Engineer: The target is a DUF469 family protein from Gammaproteobacteria.

Target sequence: MARSKVLTQEKHYEGNLPPKEVEDLIQKLRYQFEHCYVPSEVDGFLIIGGDGLSAKSQELVNDFTSWASAKGMFVRYHTSQDMVKIRNTLRNRTENIWKQ

Starting minibinder sequence: SFYEVDIELTPDTVTARTEDEDGITYQATVNARTEEFLDVTEREGIPQEEAILAAQAFAELNR

Predicted structure:
Amino acid sequence: MARSKVLTQEKHYEGNLPPKEVEDLIQKLRYQFEHCYVPSEVDGFLIIGGDGLSAKSQELVNDFTSWASAKGMFVRYHTSQDMVKIRNTLRNRTENIWKQ
Amino acid sequence: SFYEVDIELTPDTVTARTEDEDGITYQATVNARTEEFLDVTEREGIPQEEAILAAQAFAELNR
């Protein structure tokens, strides 16, 4: 398929991501998208970090999502806890005890 | 950190691949409907976790 890439930005941050941090992450994603890729290659973006988004940060992510959606791309936000859940799932899977 | 995650779809699966700074490849395959892990690189790290997140995100958008 011509579109098969997801671009991600992850930042370790304690607490909700404030607007300035979200703006920085979105700026980096836009820069990479605009300068390093043919637009048809990219399916979407992930923003990862913090414990959640402040109200203003959520507005910034929503605006970015609207921009991306107009171009046929998705945007997803995940917390640091989402990463921890995945890590724990991987460790439990290696023990092979989930079917009891 | 910035990662580029490559996505491959089949009717039933989503596979994501990425590389770390050293060129080590991480791959995760999930069921497209349930998001259960079907096959994952047995190397812990942020690139592995991001590959899984990307695969799950893609599966959720295509349901």
């Amino acid at each position: 398929m011509a579109r098969s890439k997801v671009l991600t930005q992850e930042k370790h941050y304690e607490g909700n991501l404030p607007p300035k941090e979200v703006e920085d992450l979105i700026q980096k994603l836009r820069y990479q998208f605009e300068h390093c890729y043919v637009p048809s290659e990219v399916d979407g973006f992930l923003i990862i970090g913090g414990d959640g988004l402040s109200a203003k940060s959520q507005e910034l992510v929503n605006d970015f999502t609207s921009w991306a959606s107009a171009k046929g791309m998705f945007v997803r936000y995940h917390t640091s806890q989402d990463m921890v859940k995945i890590r724990n799932t991987l460790r439990n899977r290696t023990e092979n005890i989930w079917k009891q | 950190s910035f990662y580029e995650v490559d996505i491959e779809l089949t009717p039933d699966t989503v596979t994501a691949r990425t590389e770390d700074e050293d060129g080590i490849t991480y791959q995760a395959t999930v069921n497209a409907r349930t998001e259960e892990f079907l096959d994952v690189t047995e190397r812990e790290g942020i690139p592995q976790e991001e590959a899984i997140l990307a695969a799950q995100a893609f599966a959720e958008l295509n349901r």

Analyst: Every structure and outcome here is a computed prediction, with nothing measured experimentally.

Engineer: The first round is Leu9Ser, in the binder's first strand. How does it fare?

Analyst: It outperforms the starting design in silico by a wide margin and becomes the incumbent. Neither leucine nor serine holds a steady contact with the target, so the contacts don't explain the gain. A small polar residue may suit the binder's own structure better here.

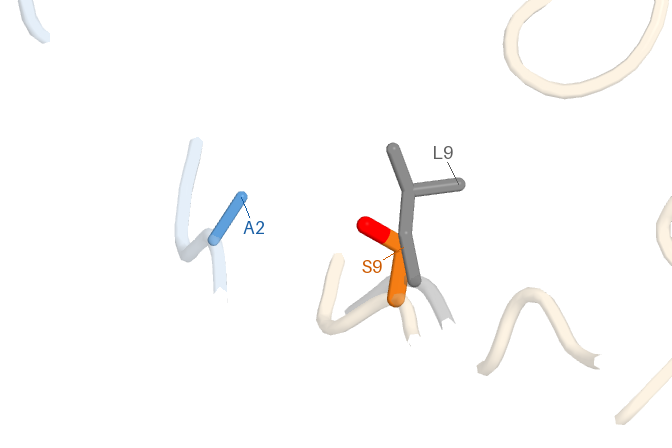
Binder substitution Leu9Ser is shown with target Ala2, with the old side chain gray, the new one orange and the target blue. Dashes in these pictures mark polar contacts in a single prediction; the description keeps to bonds found in a majority of the models.

Engineer: With Ser9 in place, what about Ala54Phe in the binder's helix?

Analyst: That is computed to be strongly unfavorable, so alanine stays. Ala54 rests against target Val6, and with phenylalanine the binder has no reliable placement. The space probably fits a methyl group but not a ring.

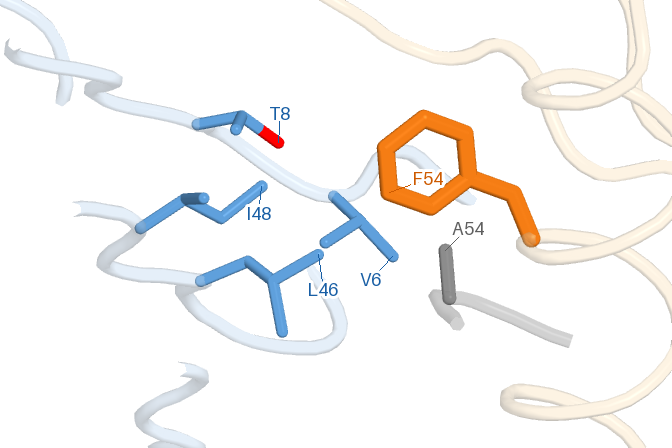
Binder substitution Ala54Phe is shown with target Val6, Thr8, Leu46 and Ile48.

Engineer: And Glu49Leu, earlier in that helix?

Analyst: It is computed to be neutral, and the incumbent stands. Glu49 lies against target Met83, Ile86 and Arg87, forming a salt bridge with the arginine. Leucine touches all three without the bridge, so its nonpolar surface may compensate, or the charge may matter little.

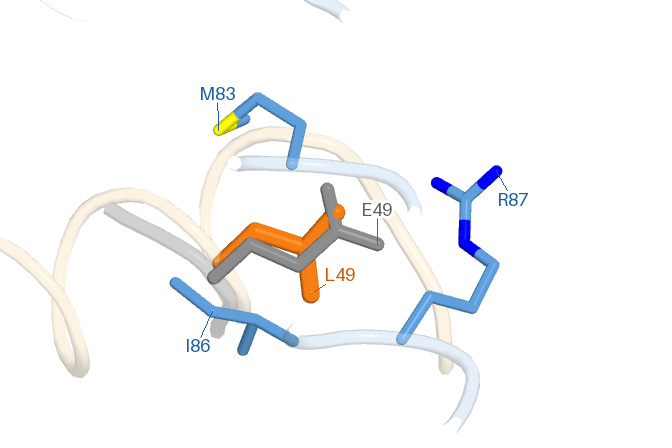
Binder substitution Glu49Leu is shown with target Met83, Ile86 and Arg87.

Engineer: What does Tyr3Leu do in the binder's first strand?

Analyst: It underperforms badly in silico and is dropped. Tyr3 hydrogen-bonds to target Thr8 through its backbone. Leucine could in principle do the same, yet the complex can no longer be modelled with confidence. The aromatic ring may help hold the binder's strand in shape for pairing.

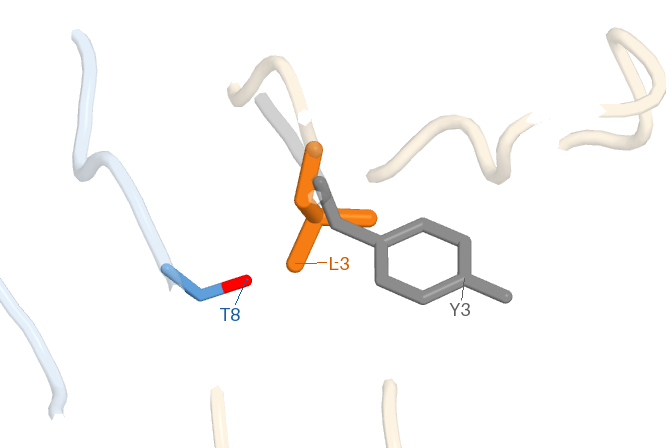
Binder substitution Tyr3Leu, overlaid on the incumbent's pose, is shown with target Thr8.

Engineer: How does Val5Asp + Glu60Trp turn out, changing both that strand and the helix?

Analyst: The pair is computed to be highly unfavorable and is not kept. Binder Val5 pairs backbone to backbone with target Val6, and binder Glu60 forms a salt bridge with target Arg76. After the change, the binder's position is uncertain. A charge at the strand junction could be costly, as could trading the salt bridge for a bulky ring, but this round can't separate them.

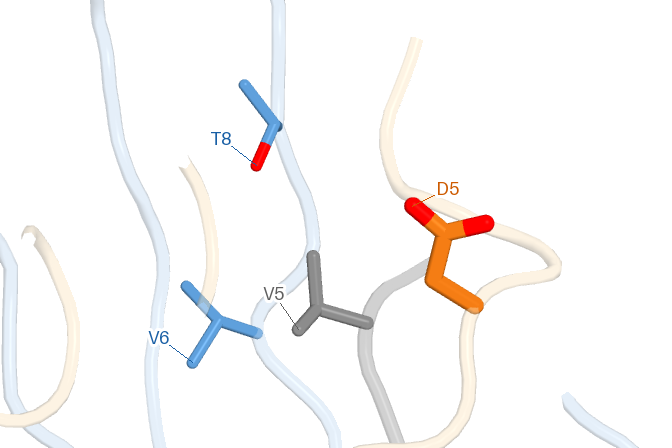
Binder substitution Val5Asp is shown with target Val6 and Thr8.

Engineer: Back at binder position 9, what comes of Ser9Met?

Analyst: In silico it underperforms the incumbent by a lot, so Ser9 remains. Serine has no stable target contact, while methionine only grazes target Met1, and binder Ala57 loses its contact with target Phe74. With both leucine and methionine far behind serine, I infer that large hydrophobic side chains suit this position poorly.

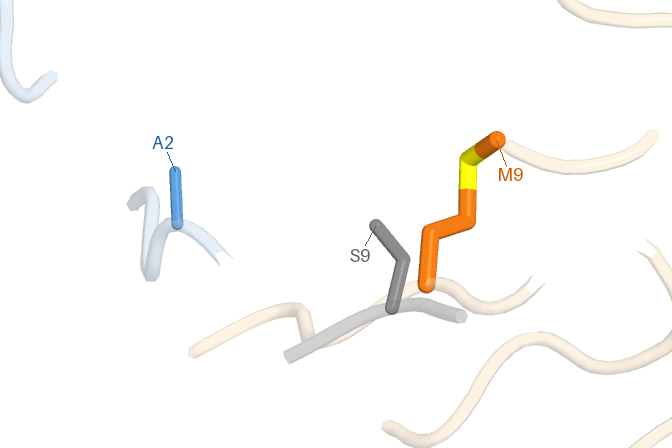
Binder substitution Ser9Met is shown with target Ala2.

Engineer: What about Ile7Ala, in the same strand?

Analyst: It is computed to be very unfavorable, and isoleucine is retained. Ile7 makes a backbone hydrogen bond with target Ser4 and nestles against Ser4 and Val6. The alanine variant finds no dependable binding arrangement, which suggests that the strand pairing needs support from the larger side chain.

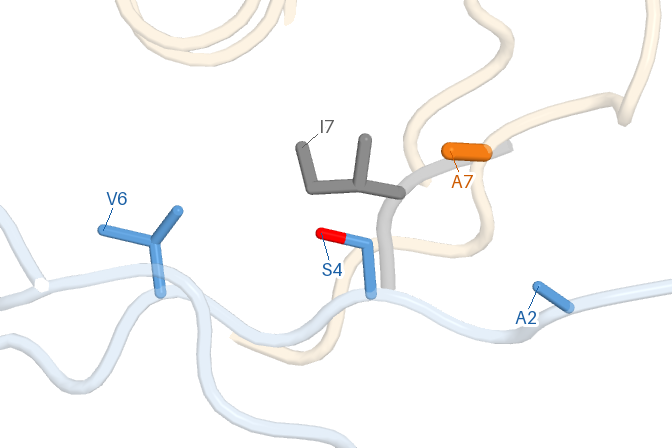
Binder substitution Ile7Ala is shown with target Ala2, Ser4 and Val6.

Engineer: This round combines Ser1Met + Glu49Thr. What is the result?

Analyst: It comes out about level in silico, and neither substitution is adopted. Binder residue 1 keeps its backbone hydrogen bond to target Glu10. Binder Thr49 still touches target Met83 and Ile86 but gives up Arg87. Elsewhere, binder Glu8 gains a salt bridge with target Arg3, and binder Glu4 leaves target Leu7. These shifts may be minor or may cancel.

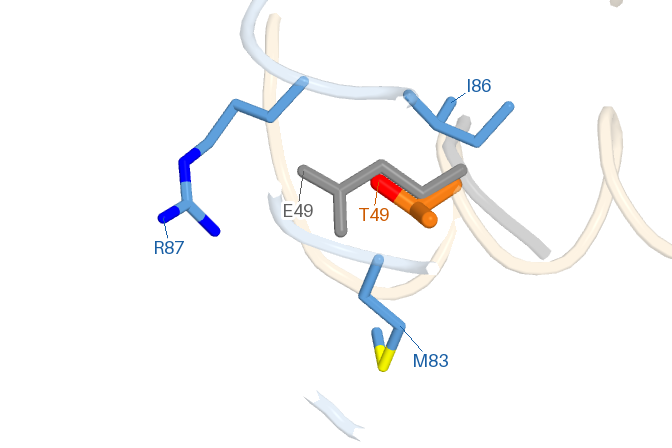
Binder substitution Glu49Thr is shown with target Met83, Ile86 and Arg87.

Engineer: How about Leu61His, near the end of the binder's helix?

Analyst: That is computed to be favorable, and His61 joins Ser9 in the incumbent. Both leucine and histidine lean on target Phe74, so no new contact accounts for the gain. Histidine's ring may meet the phenyl ring well, and its polarity may suit a position near the chain's end.

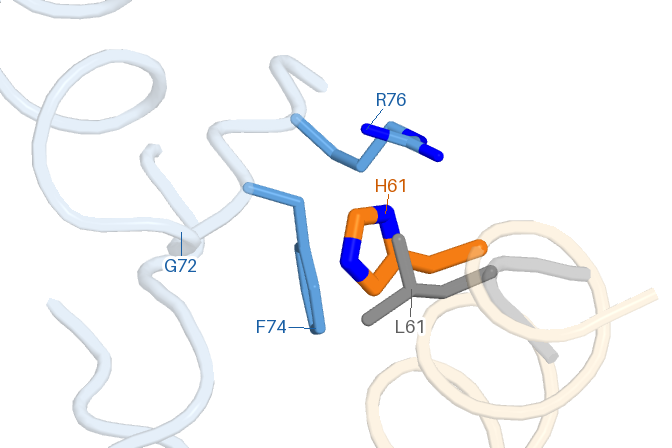
Binder substitution Leu61His is shown with target Gly72, Phe74 and Arg76.

Engineer: What happens with Tyr3Phe + Glu4Asp in the first strand?

Analyst: The computed outcome is essentially unchanged, so the incumbent holds. Binder Phe3 preserves the backbone bonds to target Thr8. Binder Asp4 keeps glutamate's salt bridge to target Lys5 and hydrogen bond to Tyr37, though it stops packing against Lys5 and Leu7. Binder Ser1 adds a hydrogen bond to target Glu10, and binder Phe2 reaches target Tyr37. Set beside Tyr3Leu, this suggests that position 3 depends on the ring more than the hydroxyl.

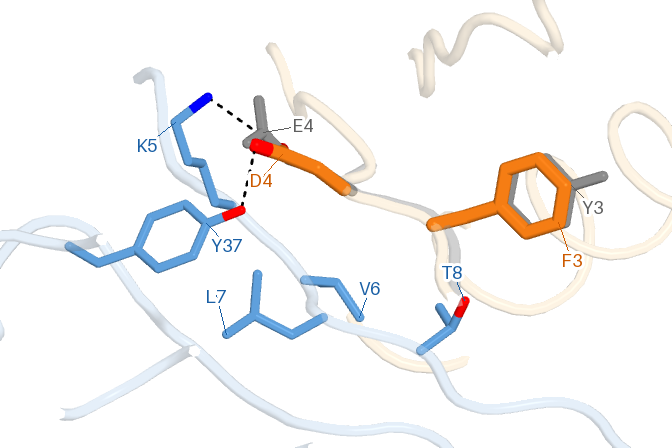
Binder substitutions Tyr3Phe + Glu4Asp are shown with target Lys5, Val6, Leu7, Thr8 and Tyr37.

Engineer: And Asp6Glu, further along that strand?

Analyst: It makes no appreciable difference in silico, and Asp6 stays. Either acid forms a salt bridge with target Lys5, whose flexible side chain can presumably adjust to both lengths.

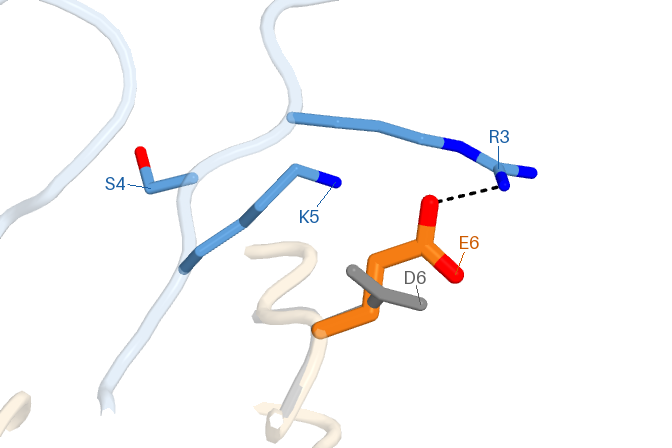
Binder substitution Asp6Glu is shown with target Arg3, Ser4 and Lys5.

Engineer: How does Asn31Asp + Phe37Leu do, in the binder's third strand and a loop?

Analyst: The pair outperforms the incumbent in silico, and both substitutions carry forward. Binder residue 31 has no lasting target contact in either form. Binder Phe37 lies against target Thr89, Leu90 and Arg93, whereas leucine meets only Arg93. Meanwhile, binder Glu8 picks up packing and a salt bridge with target Arg3. The contacts offer no clear explanation, and neither substitution can take the credit alone.

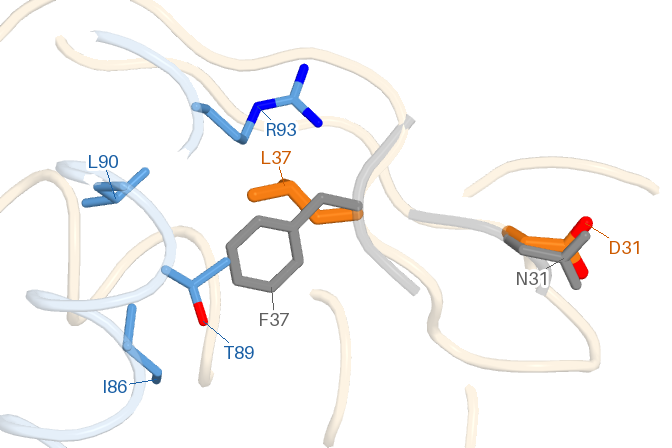
Binder substitutions Asn31Asp + Phe37Leu are shown with target Ile86, Thr89, Leu90 and Arg93.

Engineer: What about Glu42Phe + Ile52Leu, in a loop and the helix?

Analyst: Together they are computed to be unfavorable and are set aside. Binder Glu42 has no consistent target partner, while phenylalanine reaches target Thr94 and Trp98. Binder Leu52 touches target Ile86 and Leu90, as isoleucine does. Despite the added contacts, there may be a cost in making the loop more hydrophobic or in altering the branching at position 52.

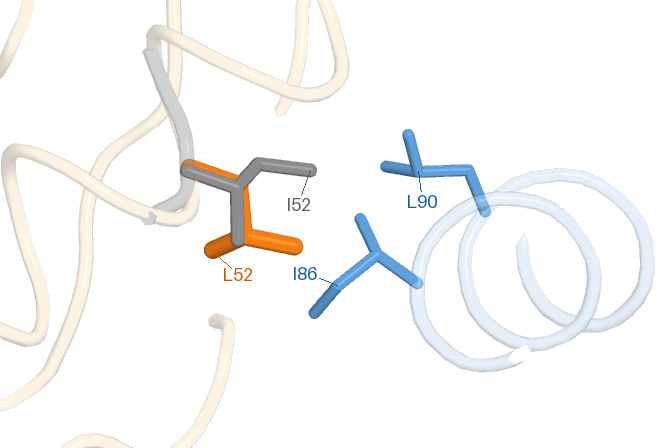
Binder substitution Ile52Leu is shown with target Ile86 and Leu90.

Engineer: Where does Ser1His + Glu50Phe land?

Analyst: It underperforms in silico, leaving the incumbent in place. Binder His1 retains the backbone bond to target Glu10. In the helix, binder Glu50 hydrogen-bonds to target Thr8 and touches Ile48, but sits near Glu10, another negative charge. Phenylalanine instead contacts target Glu10, Ile48 and Met83. Binder Phe2 also gains target Gln9, while binder Glu4 loses target Leu7. The ring may be too bulky, though His1 could also be responsible.

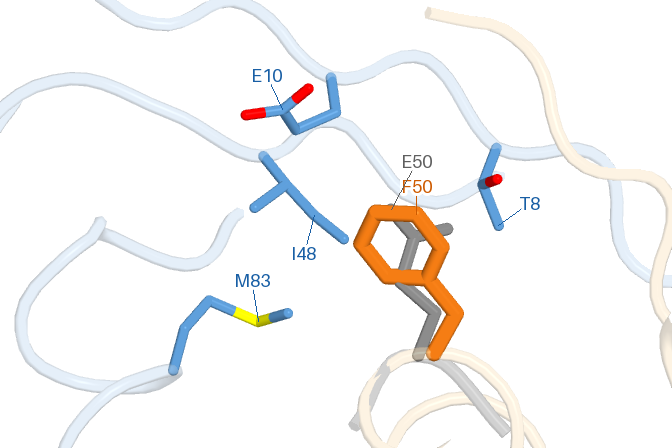
Binder substitution Glu50Phe is shown with target Thr8, Glu10, Ile48 and Met83.

Engineer: What does Glu50Ile do on its own?

Analyst: It is computed to be favorable and enters the incumbent. Isoleucine gives up the hydrogen bond to target Thr8 but fits against Thr8, Glu10 and Ile48, plausibly relieving charge repulsion without a ring's bulk. Binder Phe2, Val5 and Ile46 gain packing against target Leu29, Val6 and Glu10, respectively. Binder Tyr3 loses a hydrogen bond to target Thr8 while keeping its backbone pairing, and binder Glu4 and Val40 part from target Leu7 and Leu90, respectively.

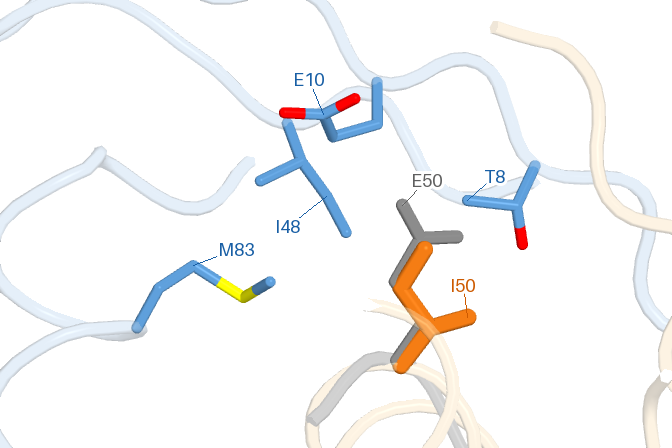
Binder substitution Glu50Ile is shown with target Thr8, Glu10, Ile48 and Met83.

Engineer: And Glu49Gln + Phe58Tyr, both in the helix?

Analyst: That round roughly ties in silico, so neither is kept. Binder Gln49 stays against target Met83 and Ile86 but loses Arg87 and the salt bridge. Either ring at binder position 58 touches target Asp43. Binder Glu44 and Ile46 gain contacts with target Arg87 and Met83, respectively. Once again, the charge at position 49 looks dispensable.

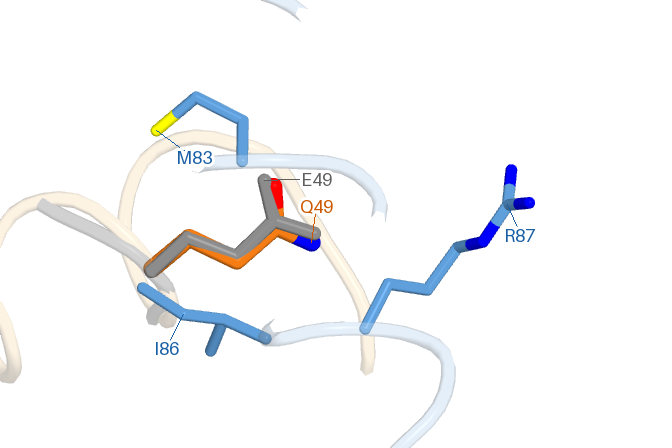
Binder substitution Glu49Gln is shown with target Met83, Ile86 and Arg87.

Engineer: Which design is best overall?

Analyst: The one carrying Leu9Ser + Asn31Asp + Phe37Leu + Glu50Ile + Leu61His. It far outperforms the start in silico, and its interface is predicted with confidence.

Its sequence is: SFYEVDIESTPDTVTARTEDEDGITYQATVDARTEELLDVTEREGIPQEIAILAAQAFAEHNR

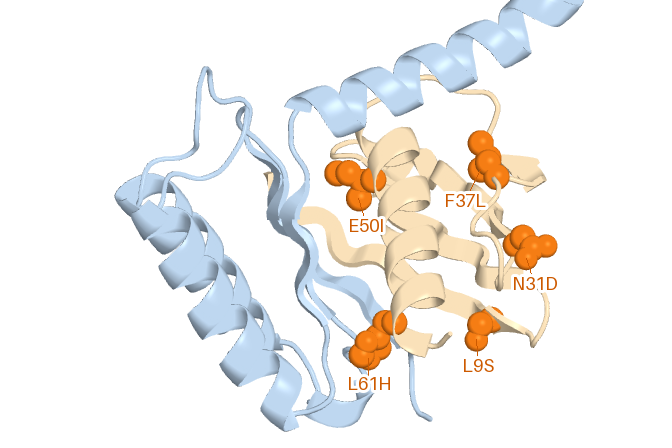
The whole final complex is shown with the target pale blue, the binder pale orange and the side chains that differ from the start as orange spheres.

Engineer: So what does this target want from a binder?

Analyst: The predictions favor a strand whose residues 1, 3, 5 and 7 pair with the backbone of target Glu10, Thr8, Val6 and Ser4. Along that binder strand, they favor an aromatic ring at 3, isoleucine over alanine at 7, and serine over large hydrophobic residues at 9. Acids of either length at 4 and 6 meet target Lys5.

In the binder's helix, they favor a small residue at 54 against target Val6, an uncharged, branched one at 50 beside target Glu10 and Ile48, and histidine at 61 against target Phe74. Binder Ile52 and Leu53 cover target Ile86, while position 49 tolerates varied side chains. Outside the helix, binder Asp31 and Leu37 are supported only as a pair.

The clearest things to avoid in the binder are bulk at 54, losing the ring at 3, trimming Ile7, and leucine or methionine at 9. The predictions also disfavor Val5Asp + Glu60Trp strongly, and Glu42Phe + Ile52Leu and Ser1His + Glu50Phe more moderately, without showing which member of each pair is responsible.